The target was a heavy metal translocating P-type ATPase (Cu2+-exporting ATPase) from unclassified Chloroflexota.

Target sequence: MTRPITFIDLGVGGMTCDDCVVHVTEALESVPGVERATVDLESRSAVVEASPDVPAAALAAAVRATGQYNAFERRRRPASDG

Starting antibody Fv, numbered sequentially along each chain: VH: EVQLVESGGGLVQPGGSLRLSCAASGFTISDYFMSWVRQAPGKGLEWVSLIFKDGYINYADSVKGRFIISRDNSKNTLYLQMNSLRAEDTAVYYCARTTDNGEDPVWGQGTTVTVSS VL: DIQLTQSPSFLSASVGDRVTITCRASQGISKYLAWYQQKPGKAPKLLIYGASKLQSGVPSRFSGSGSGTEFKLTISSLQPEDFATYYCQQTDFSLPITFGQGTRLEIK

Predicted structure:
Amino acid sequence: MTRPITFIDLGVGGMTCDDCVVHVTEALESVPGVERATVDLESRSAVVEASPDVPAAALAAAVRATGQYNAFERRRRPASDG
Amino acid sequence: EVQLVESGGGLVQPGGSLRLSCAASGFTISDYFMSWVRQAPGKGLEWVSLIFKDGYINYADSVKGRFIISRDNSKNTLYLQMNSLRAEDTAVYYCARTTDNGEDPVWGQGTTVTVSS
Amino acid sequence: DIQLTQSPSFLSASVGDRVTITCRASQGISKYLAWYQQKPGKAPKLLIYGASKLQSGVPSRFSGSGSGTEFKLTISSLQPEDFATYYCQQTDFSLPITFGQGTRLEIK
């Protein structure tokens, strides 16, 4: 049975280059329940496609655990059945 | 009307402790980034500590291990416990609310801490 | 750490002058920069956020521009109440949070 997908918008601090985008993407996608993370250097943002049960705090913690970056929830958009 | 009111400043000897309070009204502090910012006499603004909406805490290196930020959501109050105080901690301490884009910040009027023999 | 360097550190000007203050960031911060005004004995007051967006209630003679590493605050026609110290602040949420060292604007 396919679970609904929620879109979570995050702010991301401390990114300075394209390698930063890769590291943040990998950190976000390591969180169980994340389908995809799209990270944008210029806008200092990420859009995370995840099951509705994924806490924004878990996403933020994964980014912070890299030791170089910060993240925080901006908003969560409704789940969809894709 | 959104307001922050700091209290708890005073004169203290080096090595001493003080606890600052910041009472919030007109909004719920756990919905925002809350911070302490200080300003030494005749100097610029220096960020001290931040507590995120999710409870994550960060400190400036100059105060790490000595200062503790906290909040009591039932009293809608932000705190700064300052230990092992030094002369360079002498400043006006502001409590501030911020949003993720920096829009509509709220600042208190500040409370003065003087660390002197 | 993101260092913010303002120039000039001190500026003397007359009522009616156009004034420009520059803030340079040690790393690119896109448009995540705020400008504050502070008068003696008062808390800082936000003027500009997002590099160029005017905070509600701030006179339109204040404007901001720039992105990346260089930002400017412009006062198009200086008024007596504009004599103050001005600070830039990064709002990128790169920790630690940092401010510029300030620009004191005084009456000539």

All structures and binding effects here came from computation, not measurement.

The first candidate combined heavy K53R/D100Y with light S30N. Heavy Lys53 had grazed target Glu73, heavy Asp100 had touched target Phe72 and formed a salt bridge with target Arg74, and light Ser30 had hydrogen-bonded to the target's Glu42 backbone. Per the model, the mutations probably impaired recognition severely. No reliable pose emerged; losing the salt bridge may have mattered, but no mutation could be singled out.

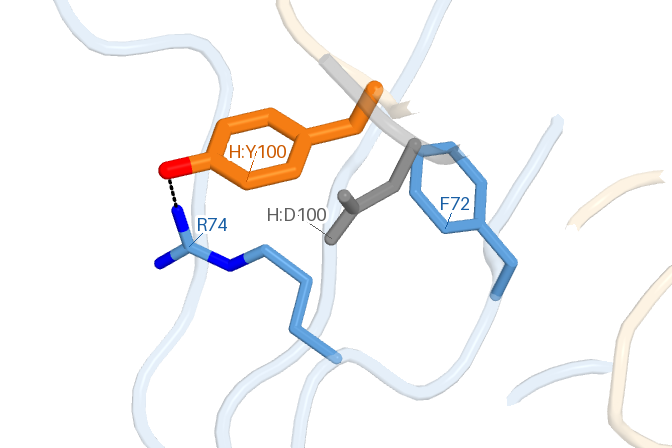
Heavy D100Y beside target Phe72 and Arg74, with the old side chain gray, the new one orange and target residues blue. Throughout, dashed lines are the polar contacts of just the one model drawn; the description keeps to bonds found in a majority of the models.

Light Q27N shortened a glutamine that rested against target Thr16. Relative to the best design so far, still the starting one, it did not appreciably alter the predicted association and was not kept. Asparagine hardly reached Thr16, suggesting that this contact contributed little.

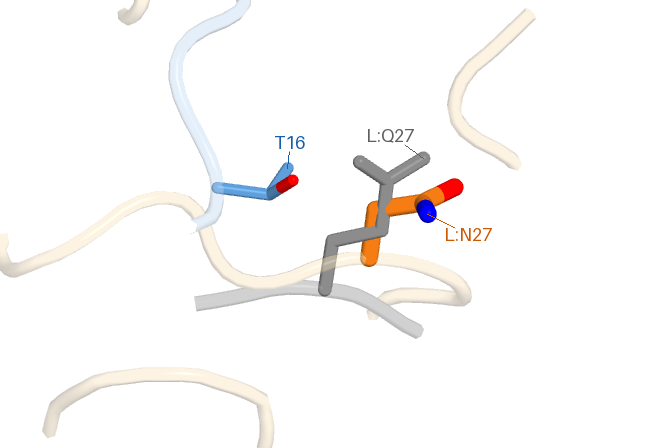
Light Q27N beside target Thr16.

Heavy F52L/D54S came with light D92G. Heavy Phe52 had packed against target Asn70 and Phe72, and heavy Asp54 had paired with target Arg64. Light Asp92 had salt-bridged target Arg44 and hydrogen-bonded to the target's Gly14 backbone. The variant was predicted to bind far less strongly. It could not be placed confidently, perhaps because two arginines had lost their acidic partners.

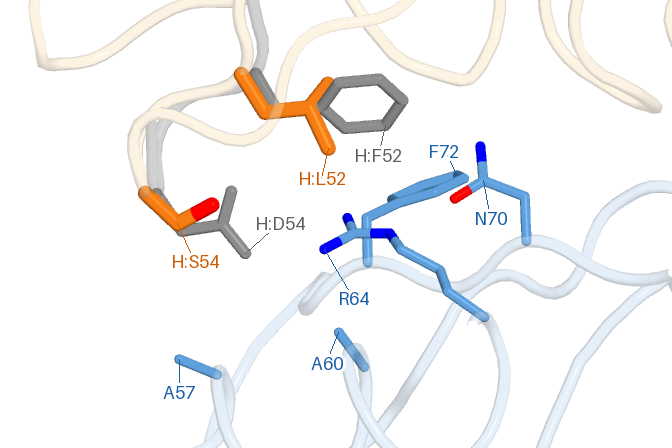
Heavy F52L/D54S laid onto the earlier pose, near target Arg64, Asn70 and Phe72.

Heavy D54G removed only the carboxylate that paired with target Arg64. Scored against the target, it showed a large loss in predicted affinity. The pose was uncertain, and the salt bridge was a likely cause, although glycine could also have loosened the loop.

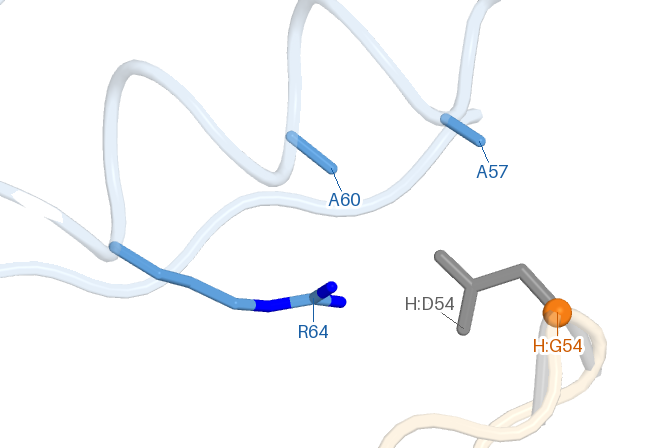
Heavy D54G laid onto the earlier pose, near target Ala57, Ala60 and Arg64.

Heavy Y56A removed a ring that lay against Arg64, in a target helix. According to the model, it probably impaired recognition. No dependable pose remained, plausibly because alanine lacked the broad face that an aromatic ring offers arginine.

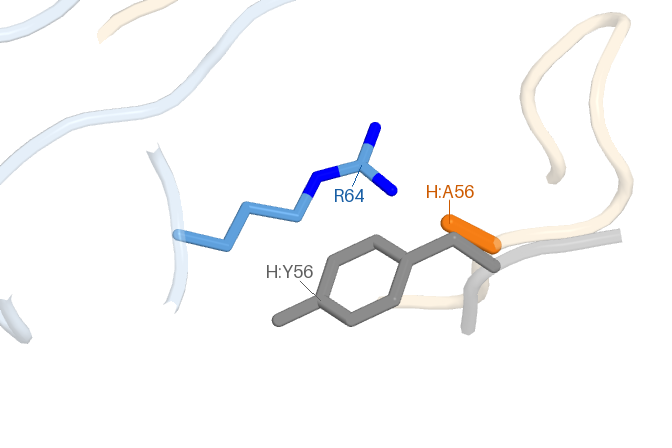
Heavy Y56A beside target Arg64.

Light F93P, in CDR-L3, replaced a phenylalanine that touched target Phe72 and hydrogen-bonded through its backbone to target Asn70. Relative to the starting design, it strengthened the predicted association and became the best design so far. Proline kept only the Phe72 contact, but light Ser94 gained hydrogen bonds to target Asn70 and the target's Gly13 backbone, and light Ile29 met target Arg44. Proline's restricted backbone may have positioned the loop more favorably.

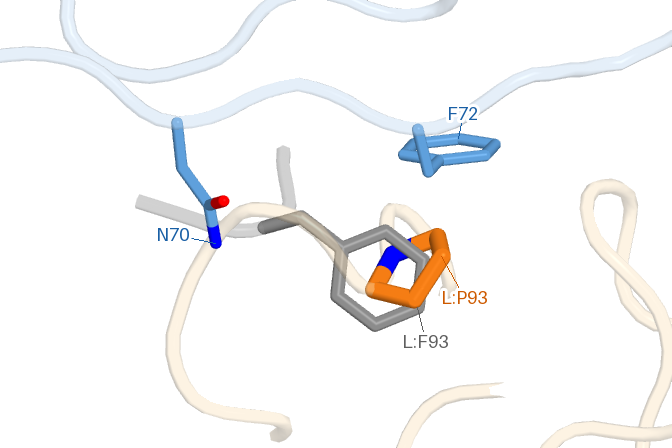
Light F93P beside target Asn70 and Phe72.

Light S30K lengthened a CDR-L1 serine that by then only brushed target Glu42 and Ser43. The variant was predicted to bind more strongly and was carried forward. Lysine packed against target Ser43, light Asp92 gained a salt bridge to target Arg74, and light Leu95 reached target Arg44. These gains apparently outweighed lost packing by heavy Asp100 and light Ile29 and a lost hydrogen bond from light Tyr32.

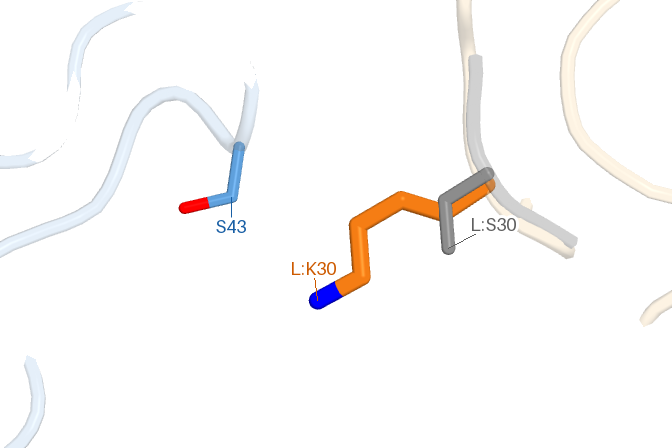
Light S30K beside target Ser43, with the old binder laid onto the new pose.

Heavy K53L changed a CDR-H2 lysine that had no persistent contact with the target. The computed result was a large loss in affinity. Leucine found no lasting partner either, so the contacts did not explain the loss.

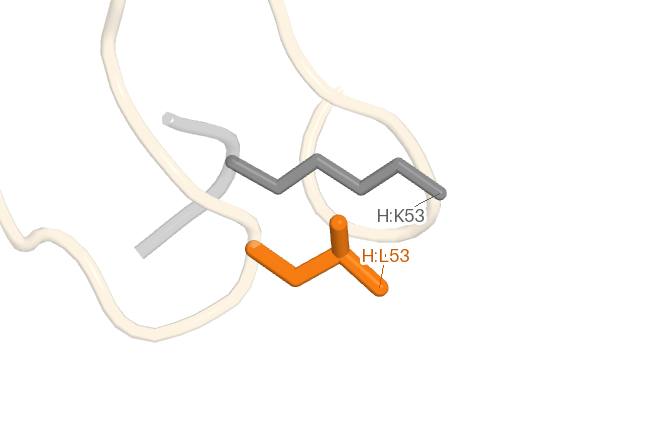
Heavy K53L, with no target residue close enough to be drawn.

Light S94G removed a side chain that now rested on target Phe72. Per the model, it probably impaired recognition greatly. The pose shifted, and glycine only skimmed target Gly13 and Asn70. In this background, added flexibility may have unsettled CDR-L3.

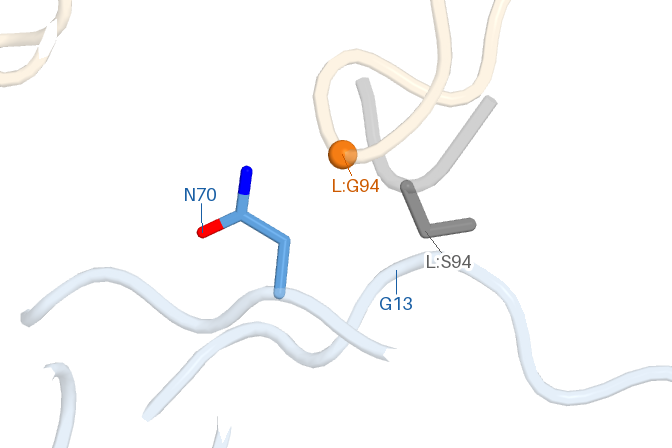
Light S94G near target Gly13 and Asn70, with the old binder laid onto the new pose.

Light K30G took away the lysine lying against target Ser43. Relative to the best design so far, it weakened the modelled association. Glycine made no stable contact, light Asp92 switched from target Arg74 to Arg44, and light Leu95 left target Arg44. Renewed packing by heavy Phe52 and Asp100 seemingly failed to compensate.

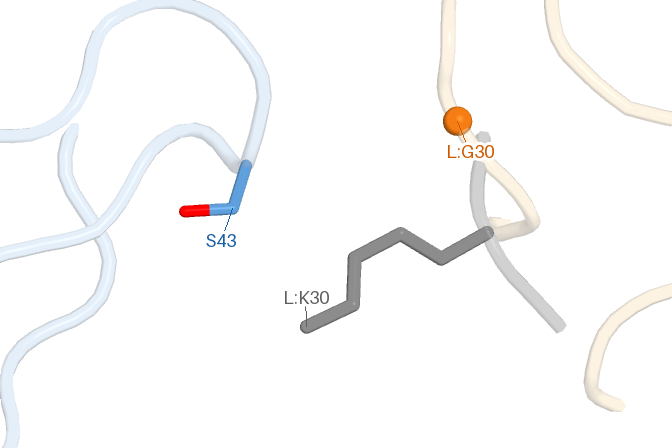
Light K30G beside target Ser43.

Heavy Y56N put a small amide where tyrosine had packed against target Arg64 and Asn70. The variant was expected to bind much less strongly. Asparagine still touched Arg64 and hydrogen-bonded to Asn70, while light Ser94 gained a hydrogen bond to target Arg44. Such bonds compete with water and probably could not replace the ring's packing.

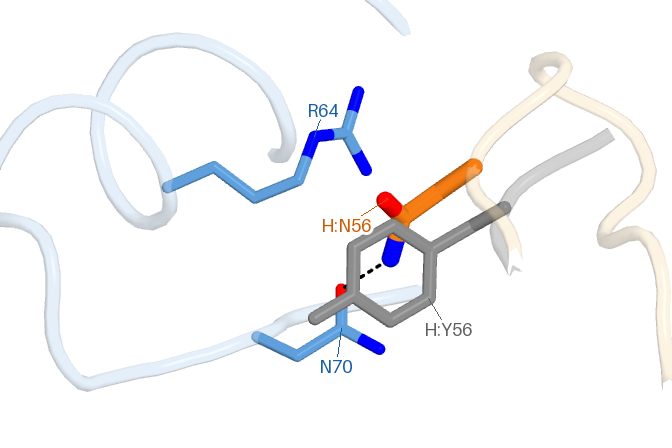
Heavy Y56N beside target Arg64 and Asn70.

Heavy Y56S exchanged that same ring, against target Arg64 and Asn70, for serine. Scored against the target, it showed a loss in predicted affinity. Serine touched and hydrogen-bonded to Arg64, and light Asp92 and Ser94 gained polar contacts with target Arg44, but heavy Asp54 lost its salt bridge to target Arg64. Again, a small polar residue seemed a poor substitute for tyrosine.

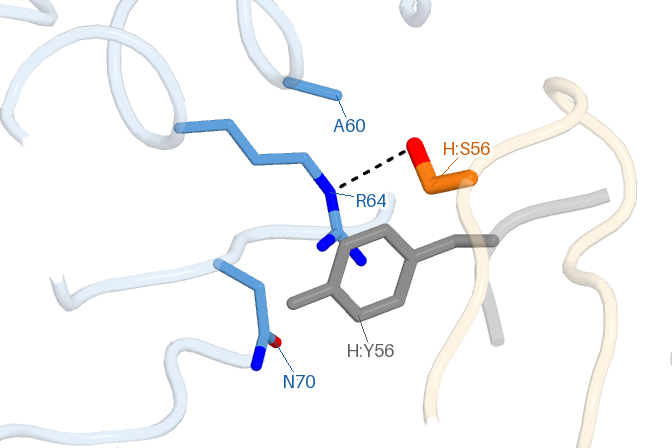
Heavy Y56S beside target Ala60, Arg64 and Asn70.

Light Y32F removed the hydroxyl from a tyrosine that both packed against and hydrogen-bonded to target Arg74. In the model, it probably left recognition intact, and it was not adopted. Phenylalanine kept the packing without the bond, suggesting that the hydroxyl was dispensable.

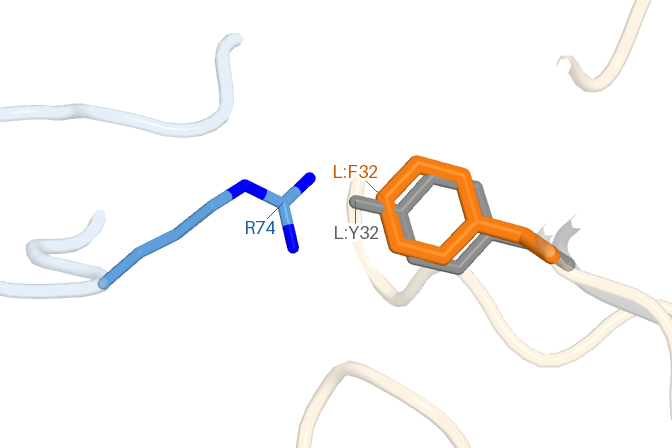
Light Y32F beside target Arg74.

Heavy F52R was combined with light D92G/S94T. Heavy Phe52 and light Ser94 had both touched target Phe72, and light Asp92 had paired with target Arg74. Relative to the best design so far, this candidate sharply weakened the predicted association. The model settled on no clear pose. Adding a positive charge while removing a negative one probably suited this arginine-rich surface poorly, though the individual effects were not separated.

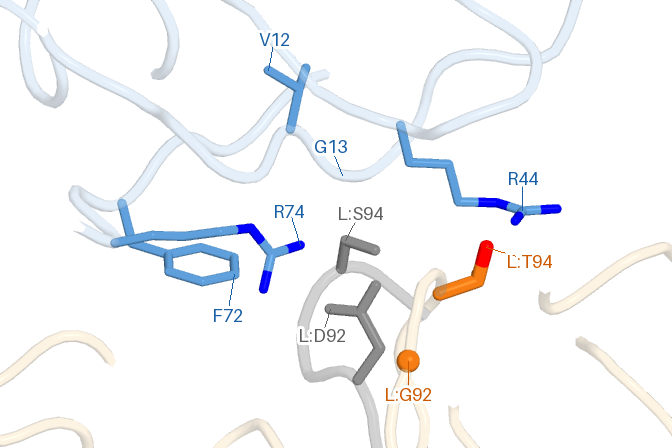
Light D92G/S94T laid onto the earlier pose, near target Gly13, Arg44, Phe72 and Arg74.

Heavy K53L was next joined with light K30G/S94G. Heavy Lys53 had lacked a steady partner, while light Lys30 had touched target Ser43 and light Ser94 had touched target Phe72. The variant was predicted to bind more strongly and became the best design so far, although each mutation alone had been unfavorable.

Heavy Leu53 now packed against target Arg75 and Arg76 and hydrogen-bonded through its backbone to the latter. Target Arg76 also gained a hydrogen bond with the heavy Ser30 backbone and a salt bridge with heavy Asp31, and heavy Phe33 reached target Arg74. Light Gly30 had no lasting contact, and light Gly94 only grazed target Val12, Gly13, Gly14 and Phe72. Trimming the light chain may have let the heavy chain settle against the target's arginine loop, a benefit of the combination rather than of any one mutation.

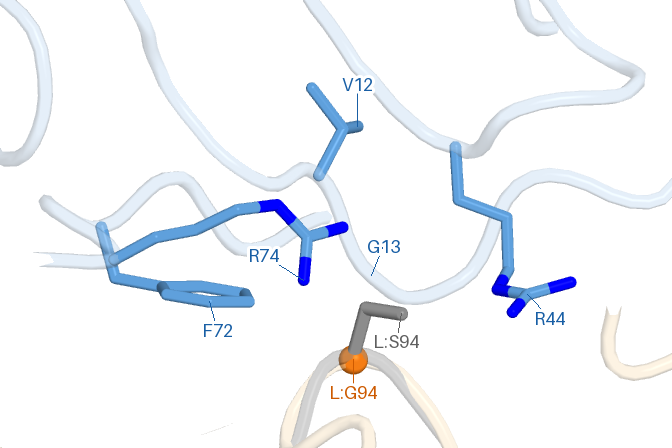
Light S94G near target Val12, Gly13, Arg44, Phe72 and Arg74.

Heavy Y56D put a carboxylate in place of the ring contacting target Arg64 and Asn70. The computed result was a large loss in affinity. No trustworthy pose was found, suggesting that even a charge complementary to arginine could not replace aromatic packing here.

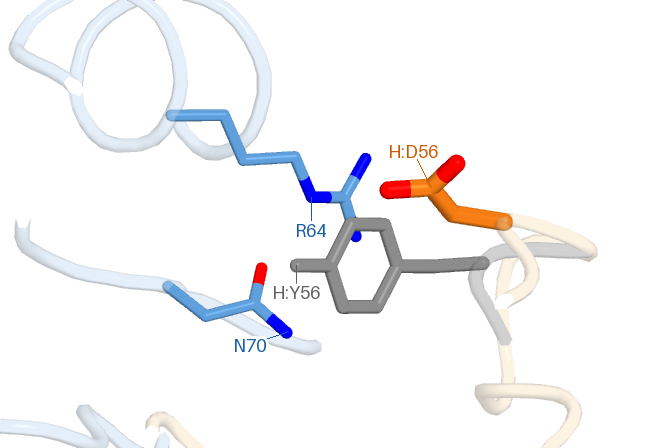
Heavy Y56D beside target Arg64 and Asn70.

Heavy T99Q lengthened a CDR-H3 threonine that made only glancing contact with target Arg75. Per the model, it probably impaired recognition severely. Glutamine's contact was just as faint. Heavy Tyr32 reached target Arg75 and light Tyr32 engaged target Ser43 and Arg44, but heavy Ser30 and Asp31 released target Arg76, and heavy Phe33 left target Arg74. The longer side chain may have indirectly disturbed the hold on the arginine loop.

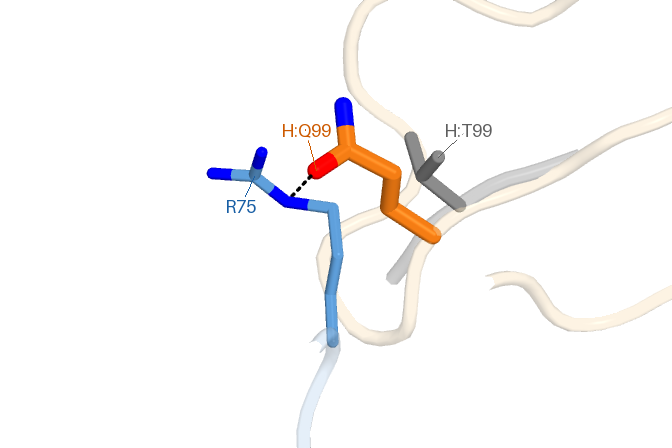
Heavy T99Q beside target Arg75.

The best design overall carried heavy K53L and light S30G/F93P/S94G. It had a confidently modelled interface and was predicted to bind far better than the starting design.

Final sequence: VH: EVQLVESGGGLVQPGGSLRLSCAASGFTISDYFMSWVRQAPGKGLEWVSLIFLDGYINYADSVKGRFIISRDNSKNTLYLQMNSLRAEDTAVYYCARTTDNGEDPVWGQGTTVTVSS VL: DIQLTQSPSFLSASVGDRVTITCRASQGIGKYLAWYQQKPGKAPKLLIYGASKLQSGVPSRFSGSGSGTEFKLTISSLQPEDFATYYCQQTDPGLPITFGQGTRLEIK

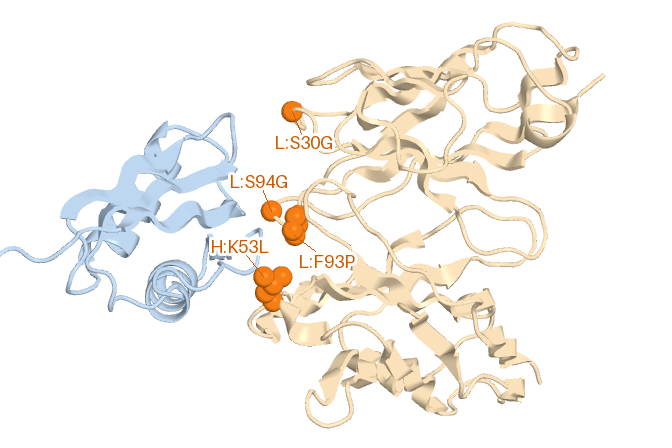
The whole final complex, with the target pale blue, the binder pale orange and side chains that differ from the start as orange spheres.

The predictions favored a binder that met this target's arginines with both acids and rings. Heavy Asp54 paired with target Arg64, heavy Asp31 with target Arg76, heavy Asp100 with target Arg74 and Arg75, and light Asp92 with target Arg44 and Arg74. Heavy Tyr56, against target Arg64 and Asn70, outperformed every replacement tried, whereas either tyrosine or phenylalanine served at light position 32 against target Arg74. Target Phe72 lay against the nonpolar side chains of heavy Phe33, heavy Phe52 and light Pro93.

Leucine at heavy position 53 and glycines at light positions 30 and 94 were favored together, but not singly. The predictions argued against removing interface aspartates, replacing heavy Tyr56 with a small or acidic residue, or lengthening heavy Thr99 to glutamine.